# A nanobody against glycine cleavage system H protein

The target was the glycine cleavage system H protein from Alphaproteobacteria.

Target sequence: MIKYSEDHEWIDLNDDTGTVGISPHAIEQLGDIVFVELPDVGINVDKGDAVAVFESVKAASDIYSPASGEIIEVNTALLDDLTAITPEAAMDCWLFKVKVSDASDLDDMMDDAAYKAMIA

Starting nanobody, numbered sequentially along the chain: EVQLLESGGGLVQPGGSLRLSCAASGFKFNKNEMYWVRQAPGKGPEWVSTITAFRDRTYYADSVKGRFTISRDNSKNTLYLQMNSLRAEDTAVYYCAKALSLFIDLDSVYRGQGTLVTVSS

Backbone model:
Amino acid sequence: MIKYSEDHEWIDLNDDTGTVGISPHAIEQLGDIVFVELPDVGINVDKGDAVAVFESVKAASDIYSPASGEIIEVNTALLDDLTAITPEAAMDCWLFKVKVSDASDLDDMMDDAAYKAMIA
Amino acid sequence: EVQLLESGGGLVQPGGSLRLSCAASGFKFNKNEMYWVRQAPGKGPEWVSTITAFRDRTYYADSVKGRFTISRDNSKNTLYLQMNSLRAEDTAVYYCAKALSLFIDLDSVYRGQGTLVTVSS
Repeated sequence: MIKYSEDHEWIDLNDDTGTVGISPHAIEQLGDIVFVELPDVGINVDKGDAVAVFESVKAASDIYSPASGEIIEVNTALLDDLTAITPEAAMDCWLFKVKVSDASDLDDMMDDAAYKAMIA
Repeated sequence: EVQLLESGGGLVQPGGSLRLSCAASGFKFNKNEMYWVRQAPGKGPEWVSTITAFRDRTYYADSVKGRFTISRDNSKNTLYLQMNSLRAEDTAVYYCAKALSLFIDLDSVYRGQGTLVTVSS
């Protein structure tokens, strides 16, 4: 089940493991990505904490965790080829996995239809 | 309520230096990107510098790169701008700012009243 935040992060929660990335819209707005910094595995984060940075030719932006929990995995393969980070590939370009401590963190997030309405 | 209060502006000769401060309250300062924006008389706002919440990465407009340094003290909820080698074109009201959305839109930011920097010989 995929949910979206107002900050354009997506989270795909399976059991207590949330896979987090940024939306196609966010990548489209950022443009060509030239630098990504990912969080350290093993840290605990709160919902709304800045946990990563994307830098494009146009801008740099913090990426916020949509849920509280422990960072259990980061996508280091993503750093091997930043040109693969495109709007078309956004849902495959996951950034980190969080072991979600409270699934109710997702209750205020949007499904796909609501998110598409917000960015229209 | 978000509150931002800039200080440290003044009159300085070309080549001089100033350090601006911004006291922040009403939000989680250490969890937010912070910005300096300036507005010269009769001109639109101009982005000057950014500092990220994640690991304090810093970015600068080409017009100030190498001369200005953004920094923050999260324990004091204070943002700084060290301005060196000042030029007449740096004359402006300087604002610290917090974005309303994922990307800064200079017309849609929380900002304070600003502090005037005048660079004049």

All structures and outcomes were computed predictions, and none was measured in a laboratory.

## K31→W

K31, in the binder's CDR1, formed a salt bridge with target D49. In summary, K31→W was a predicted setback, and the parent sequence was kept. The candidate could not be placed reliably on the target. Losing the charge pair may have been responsible, as may the added bulk of tryptophan.

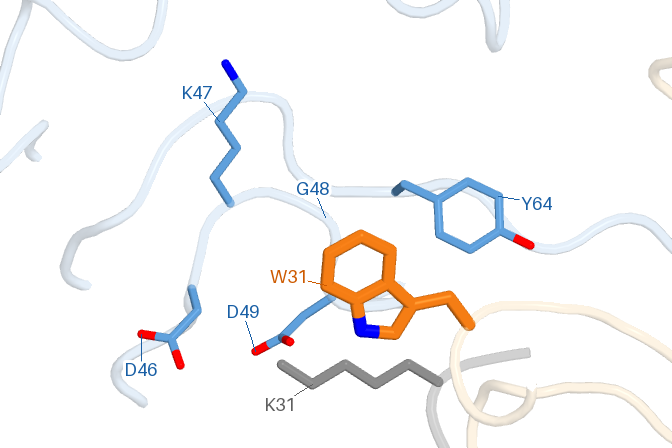
K31→W, with the old side chain gray, the new one orange, and target residues including D49 and Y64 blue. In every panel, a dashed line is a polar contact in that particular model; the text goes by what most predictions agree on, which may be fewer bonds.

## S101→H

S101, in CDR3, had no consistent contact with the target. With S101→H engineered in, the target was predicted to find the binder an essentially unchanged partner. Histidine lay against target E6 and hydrogen-bonded to its backbone, but these contacts brought no evident benefit, and serine stayed.

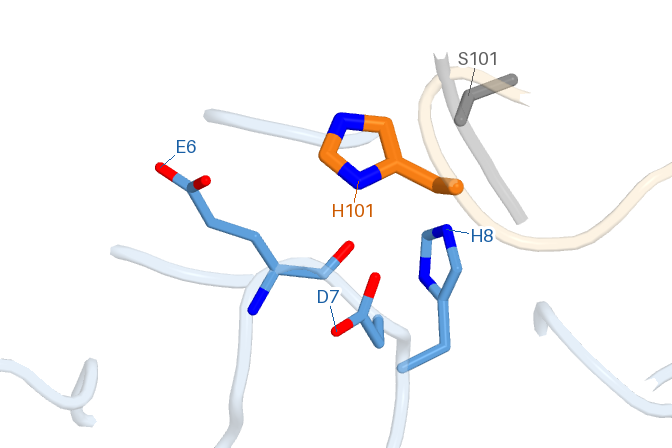
S101→H beside target E6, D7 and H8.

## A53→S + L102→R

The backbone of A53, in CDR2, hydrogen-bonded to target D62. L102, in CDR3, rested against target H8 and A26 and made a backbone hydrogen bond to S61. Carrying both mutations, the candidate was expected to bind more weakly than the parent sequence and was dropped. No dependable complex emerged. Arginine may have fitted poorly in leucine's place, but neither mutation was tested alone.

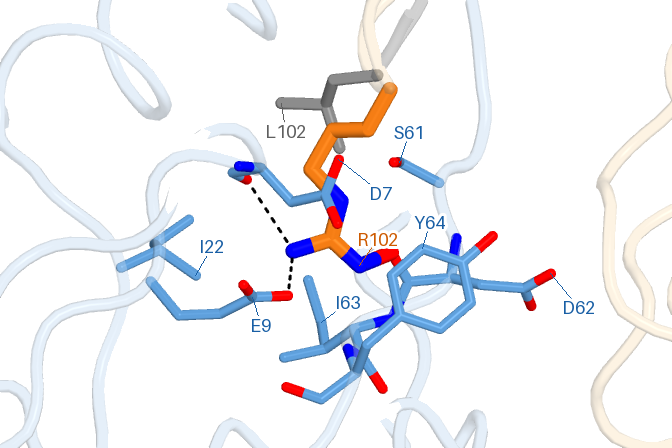
L102→R among target residues including D7, E9, S61 and D62.

## R55→S + Y59→L

In CDR2, R55 formed salt bridges with target E37 and D40, while Y59 lay against target E55 and A60. Swapping in serine and leucine left a weaker predicted binder, which was not kept. Its position on the target was uncertain. The pair removed both a charge suited to an acidic patch and a broad aromatic surface, and either loss could have mattered.

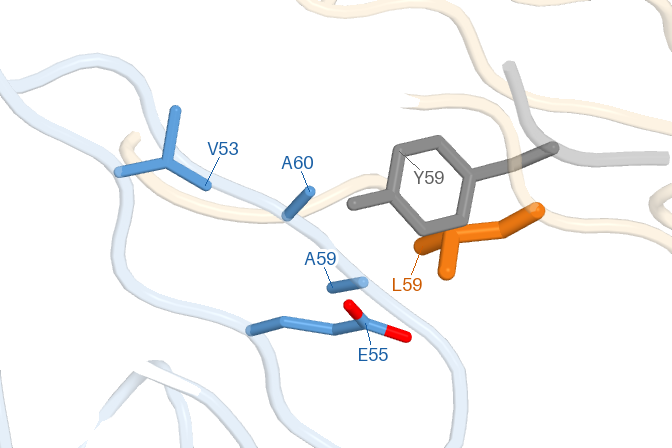
Y59→L near target V53, E55, A59 and A60.

## E33→A + L102→G

E33, in CDR1, touched target S61 and hydrogen-bonded to the backbone of D62, which put two negative charges close together. Binder L102 contacted target H8, A26 and S61. Predicted binding after E33→A + L102→G was greatly improved, and this candidate became the parent sequence.

A33 only grazed target D62 and Y64, and G102 made a backbone hydrogen bond to target D7. Binder framework residue W47 now met target K58 and A59, and binder T50 bonded to the backbone of target A60, although contacts with target L38 and Q29 were lost. Relief of charge repulsion and removal of bulk plausibly let the surfaces settle together, but the credit could not be divided between the mutations.

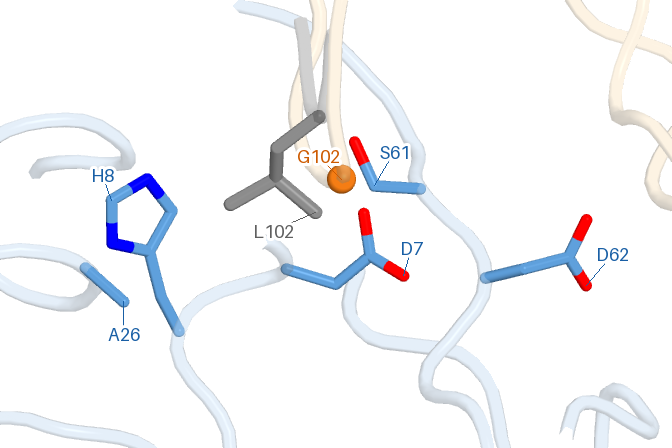
L102→G with target D7, H8, A26, S61 and D62.

## F54→H

F54, in CDR2, packed against target E37 and the stretch from A50 to V53, with a backbone hydrogen bond to D62. The modelled consequence of F54→H for complex formation was a large loss, so phenylalanine stayed. Histidine kept much of the packing and added hydrogen bonds to target E37 and the A50 backbone. This mostly nonpolar patch apparently suited a hydrophobic ring better than a polar one, which costs more to strip of water.

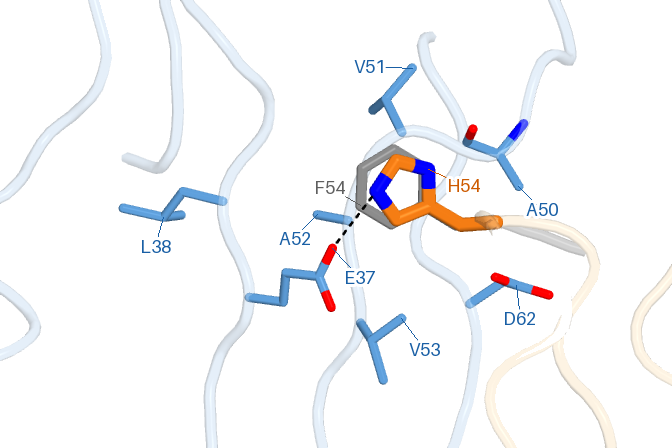
F54→H against target E37, A50, V51, A52 and V53.

## A33→R

Binder A33 made only glancing contact with target D62 and Y64. In brief, A33→R was a major predicted setback and was discarded. No trustworthy arrangement of the complex was found. Although arginine might have paired with target D62, the result suggested that small size mattered more here than complementary charge.

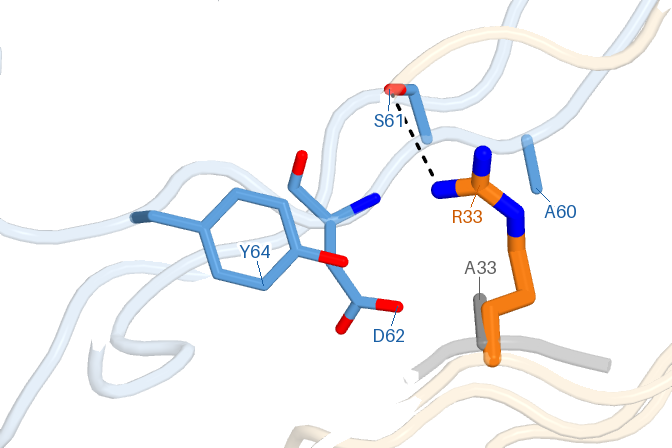
A33→R near target A60, S61, D62 and Y64.

## S101→H alongside A33 and G102

In the current parent sequence, S101 just brushed target E6 and D7. With S101→H built in, the target was predicted to find the binder a tighter partner, and the mutation was carried forward.

Histidine packed against target E6, while binder F103 regained target Q29 and left I22, S61 and I63. The same mutation had been neutral earlier, so its value probably depended on how the loop sat once A33 and G102 were present.

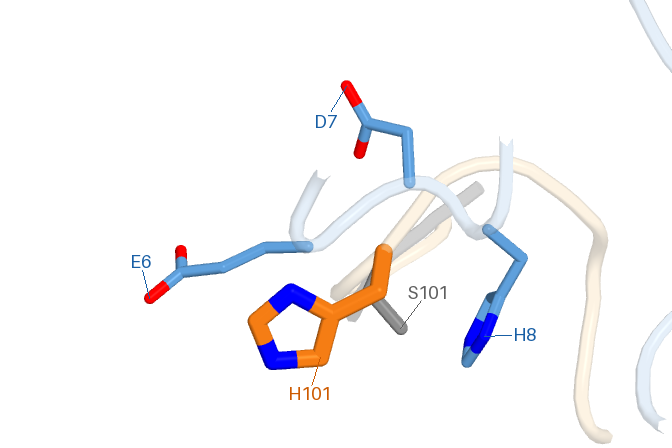
S101→H in the A33 and G102 background, beside target E6, D7 and H8.

## F103→I

F103, in CDR3, lay against target H8, A26 and Q29. Carrying F103→I, the candidate was expected to bind more strongly than the parent sequence, which it replaced. Isoleucine packed against A26 and L30 in a helical part of the target, and binder Y35 gained a hydrogen bond to the backbone of target A60. The smaller, branched side chain probably fitted this nonpolar surface better and allowed adjustment elsewhere.

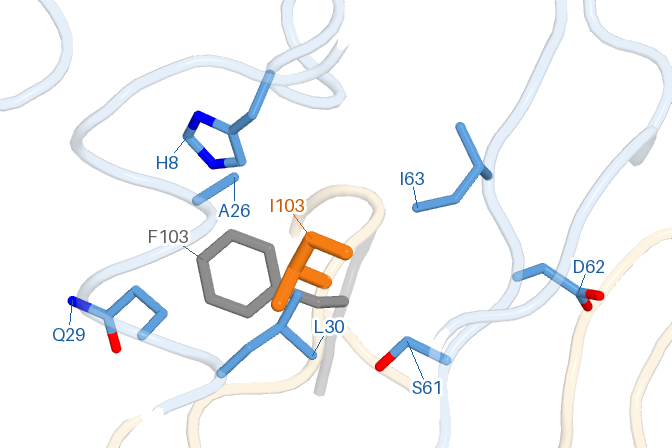
F103→I among target residues including H8, A26, Q29 and L30.

## T50→Q

T50, in CDR2, touched target A60 and hydrogen-bonded to its backbone. Swapping in glutamine left a weaker binder in the prediction, and threonine was retained.

Q50 preserved both interactions, and some packing was gained elsewhere. However, binder Y35 lost its bond to target A60, and binder W47 parted from target K58 and A59. The longer side chain seemed to keep its own contacts at its neighbours' expense.

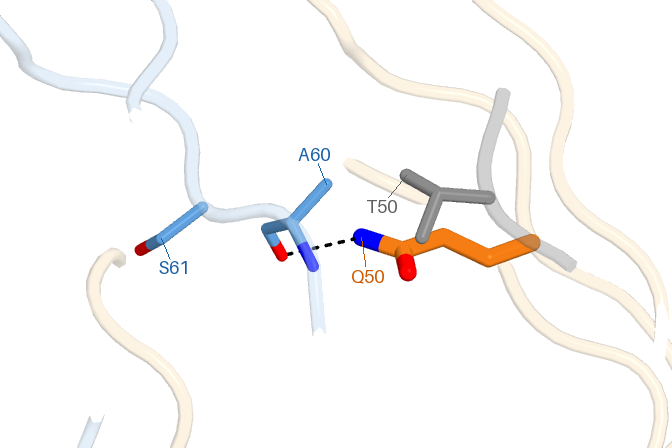
T50→Q beside target A60 and S61.

## I103→S

Binder I103 sat against target A26 and L30. Computed binding after I103→S was sharply reduced, and the parent sequence stood. Serine merely skimmed target Q29, and backbone hydrogen bonds from binder G102 and I104 to target D7 and S61, respectively, disappeared. The hydrophobic side chain had probably anchored CDR3, holding its backbone in position to bond.

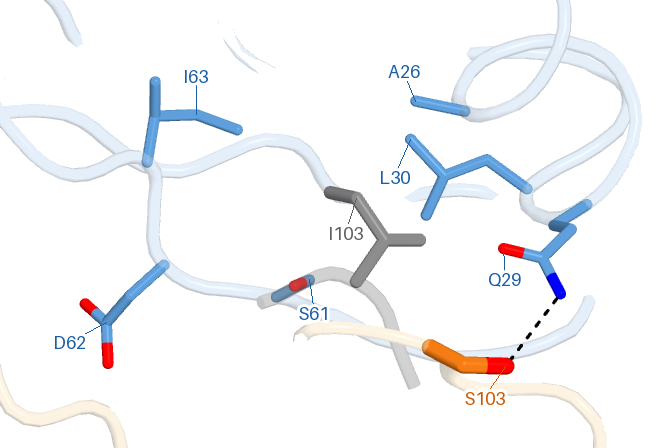
I103→S facing target A26, Q29 and L30.

## T50→W

Binder T50 engaged target A60 through packing and a hydrogen bond. For complex formation, T50→W meant a large predicted loss, and it was not adopted.

Tryptophan lay against target A59 and A60 without the hydrogen bond. As with glutamine, the contacts of binder Y35 and W47 vanished, despite gains elsewhere. Crowding was the likely common cause, with greater bulk and the missing bond making this case more severe.

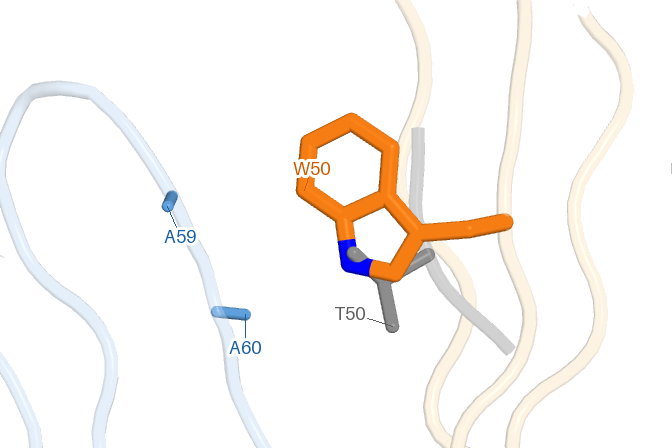
T50→W beside target A59 and A60.

## H101→T + I103→S

In CDR3, H101 touched target E6, and I103 touched target A26 and L30. Taken together, H101→T + I103→S amounted to a predicted setback, and neither was kept.

S103 again scarcely reached target Q29, and the backbone bonds of binder G102 and I104 were again lost. T101, however, hydrogen-bonded to the backbones of target D7 and D62, while binder A33 engaged target D62 and Y64. The decline was milder than with I103→S alone, suggesting that threonine partly compensated.

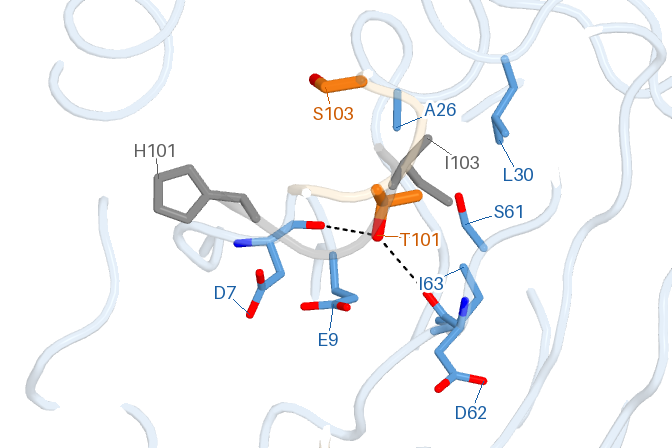
H101→T + I103→S, with the old binder laid onto the new pose, near target D7, A26, L30 and D62.

## T52→A

T52, in CDR2, packed against target V53 and D62. With T52→A introduced, the target was expected to find the binder much the same partner, and the parent sequence was left unchanged. Alanine hardly reached either residue, which implied that threonine's packing contributed little.

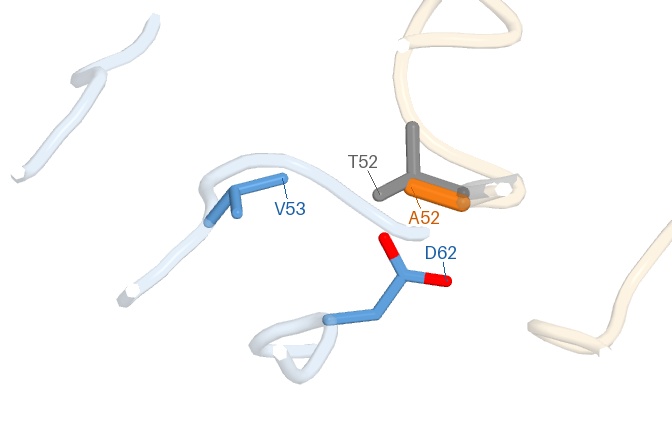
T52→A with target V53 and D62.

## T50→W + G102→M

Binder T50 bonded to the backbone of target A60, and the backbone of binder G102 bonded to target D7. Carrying both mutations, the candidate was predicted to bind far more weakly than the parent sequence and was set aside.

Methionine reached target A26, L30 and S61 but lacked the bond to D7. W50 touched target A60 without bonding, and binder Y35 and W47 again lost their contacts. Since T50→W alone had fared similarly, the effect of methionine remained unclear.

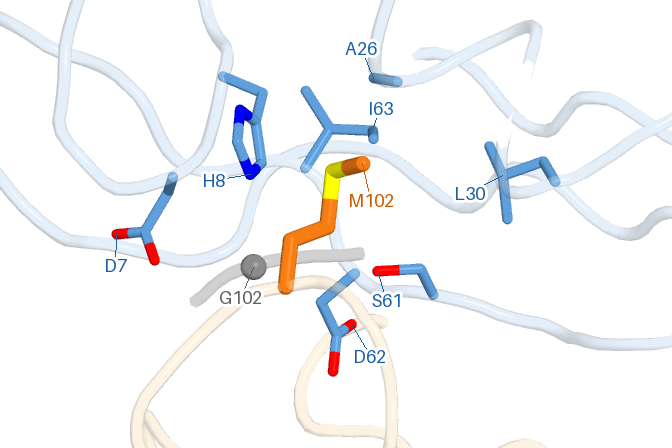
G102→M among target residues including D7, A26, L30 and S61.

## T52→K

Binder T52 still rested against target V53 and D62. Swapping in lysine left a much weaker predicted binder, which was rejected. No reliable complex was available to explain this. Given that alanine was tolerated, the site probably lacked room for a long, charged side chain, even with target D62 nearby.

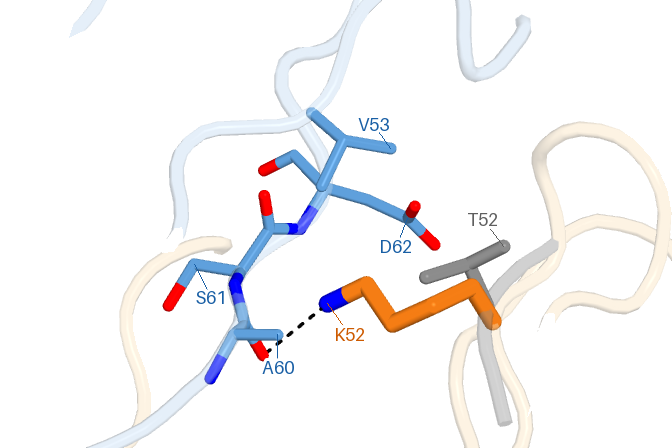
T52→K near target V53, A60, S61 and D62.

## E33→A + S101→H + L102→G + F103→I

The best design carried these four mutations. Its interface was modelled with confidence, and its predicted binding was far better than that of the starting nanobody.

Final sequence: EVQLLESGGGLVQPGGSLRLSCAASGFKFNKNAMYWVRQAPGKGPEWVSTITAFRDRTYYADSVKGRFTISRDNSKNTLYLQMNSLRAEDTAVYYCAKALHGIIDLDSVYRGQGTLVTVSS

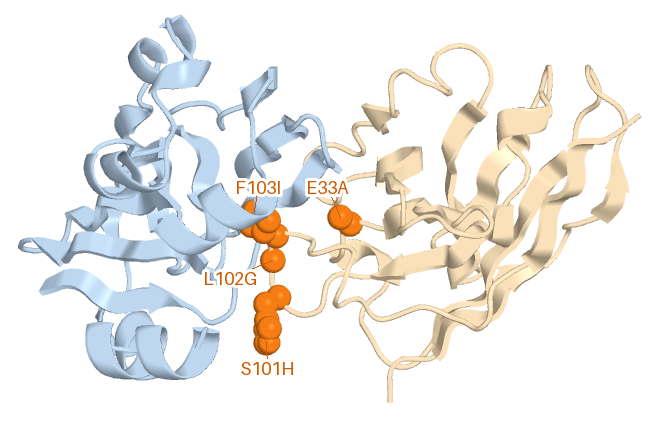
The whole final complex, with the target pale blue, the binder pale orange, and side chains that differ from the start as orange spheres.

## What the predictions favored

The predictions favored two hydrophobic anchors on the binder: phenylalanine at 54 against target A50 to V53, and isoleucine at 103 against target A26 and L30. Polar replacements were costly at both. Binder R55 and R57 supplied positive charge near target E37, and Y59 added aromatic packing, although their individual contributions were not isolated.

Compact side chains were preferred near target A60 to D62. Threonine at binder position 50 bonded to the target backbone while leaving Y35 and W47 engaged, and threonine or alanine served at 52. Alanine at 33 and glycine at 102 were favored as a pair, and histidine at 101 helped once they were present.

The changes to avoid were added bulk at binder position 50, long charged side chains at 33 and 52, and tryptophan at 31. A nearby acidic residue on the target was not reason enough to introduce a positive charge.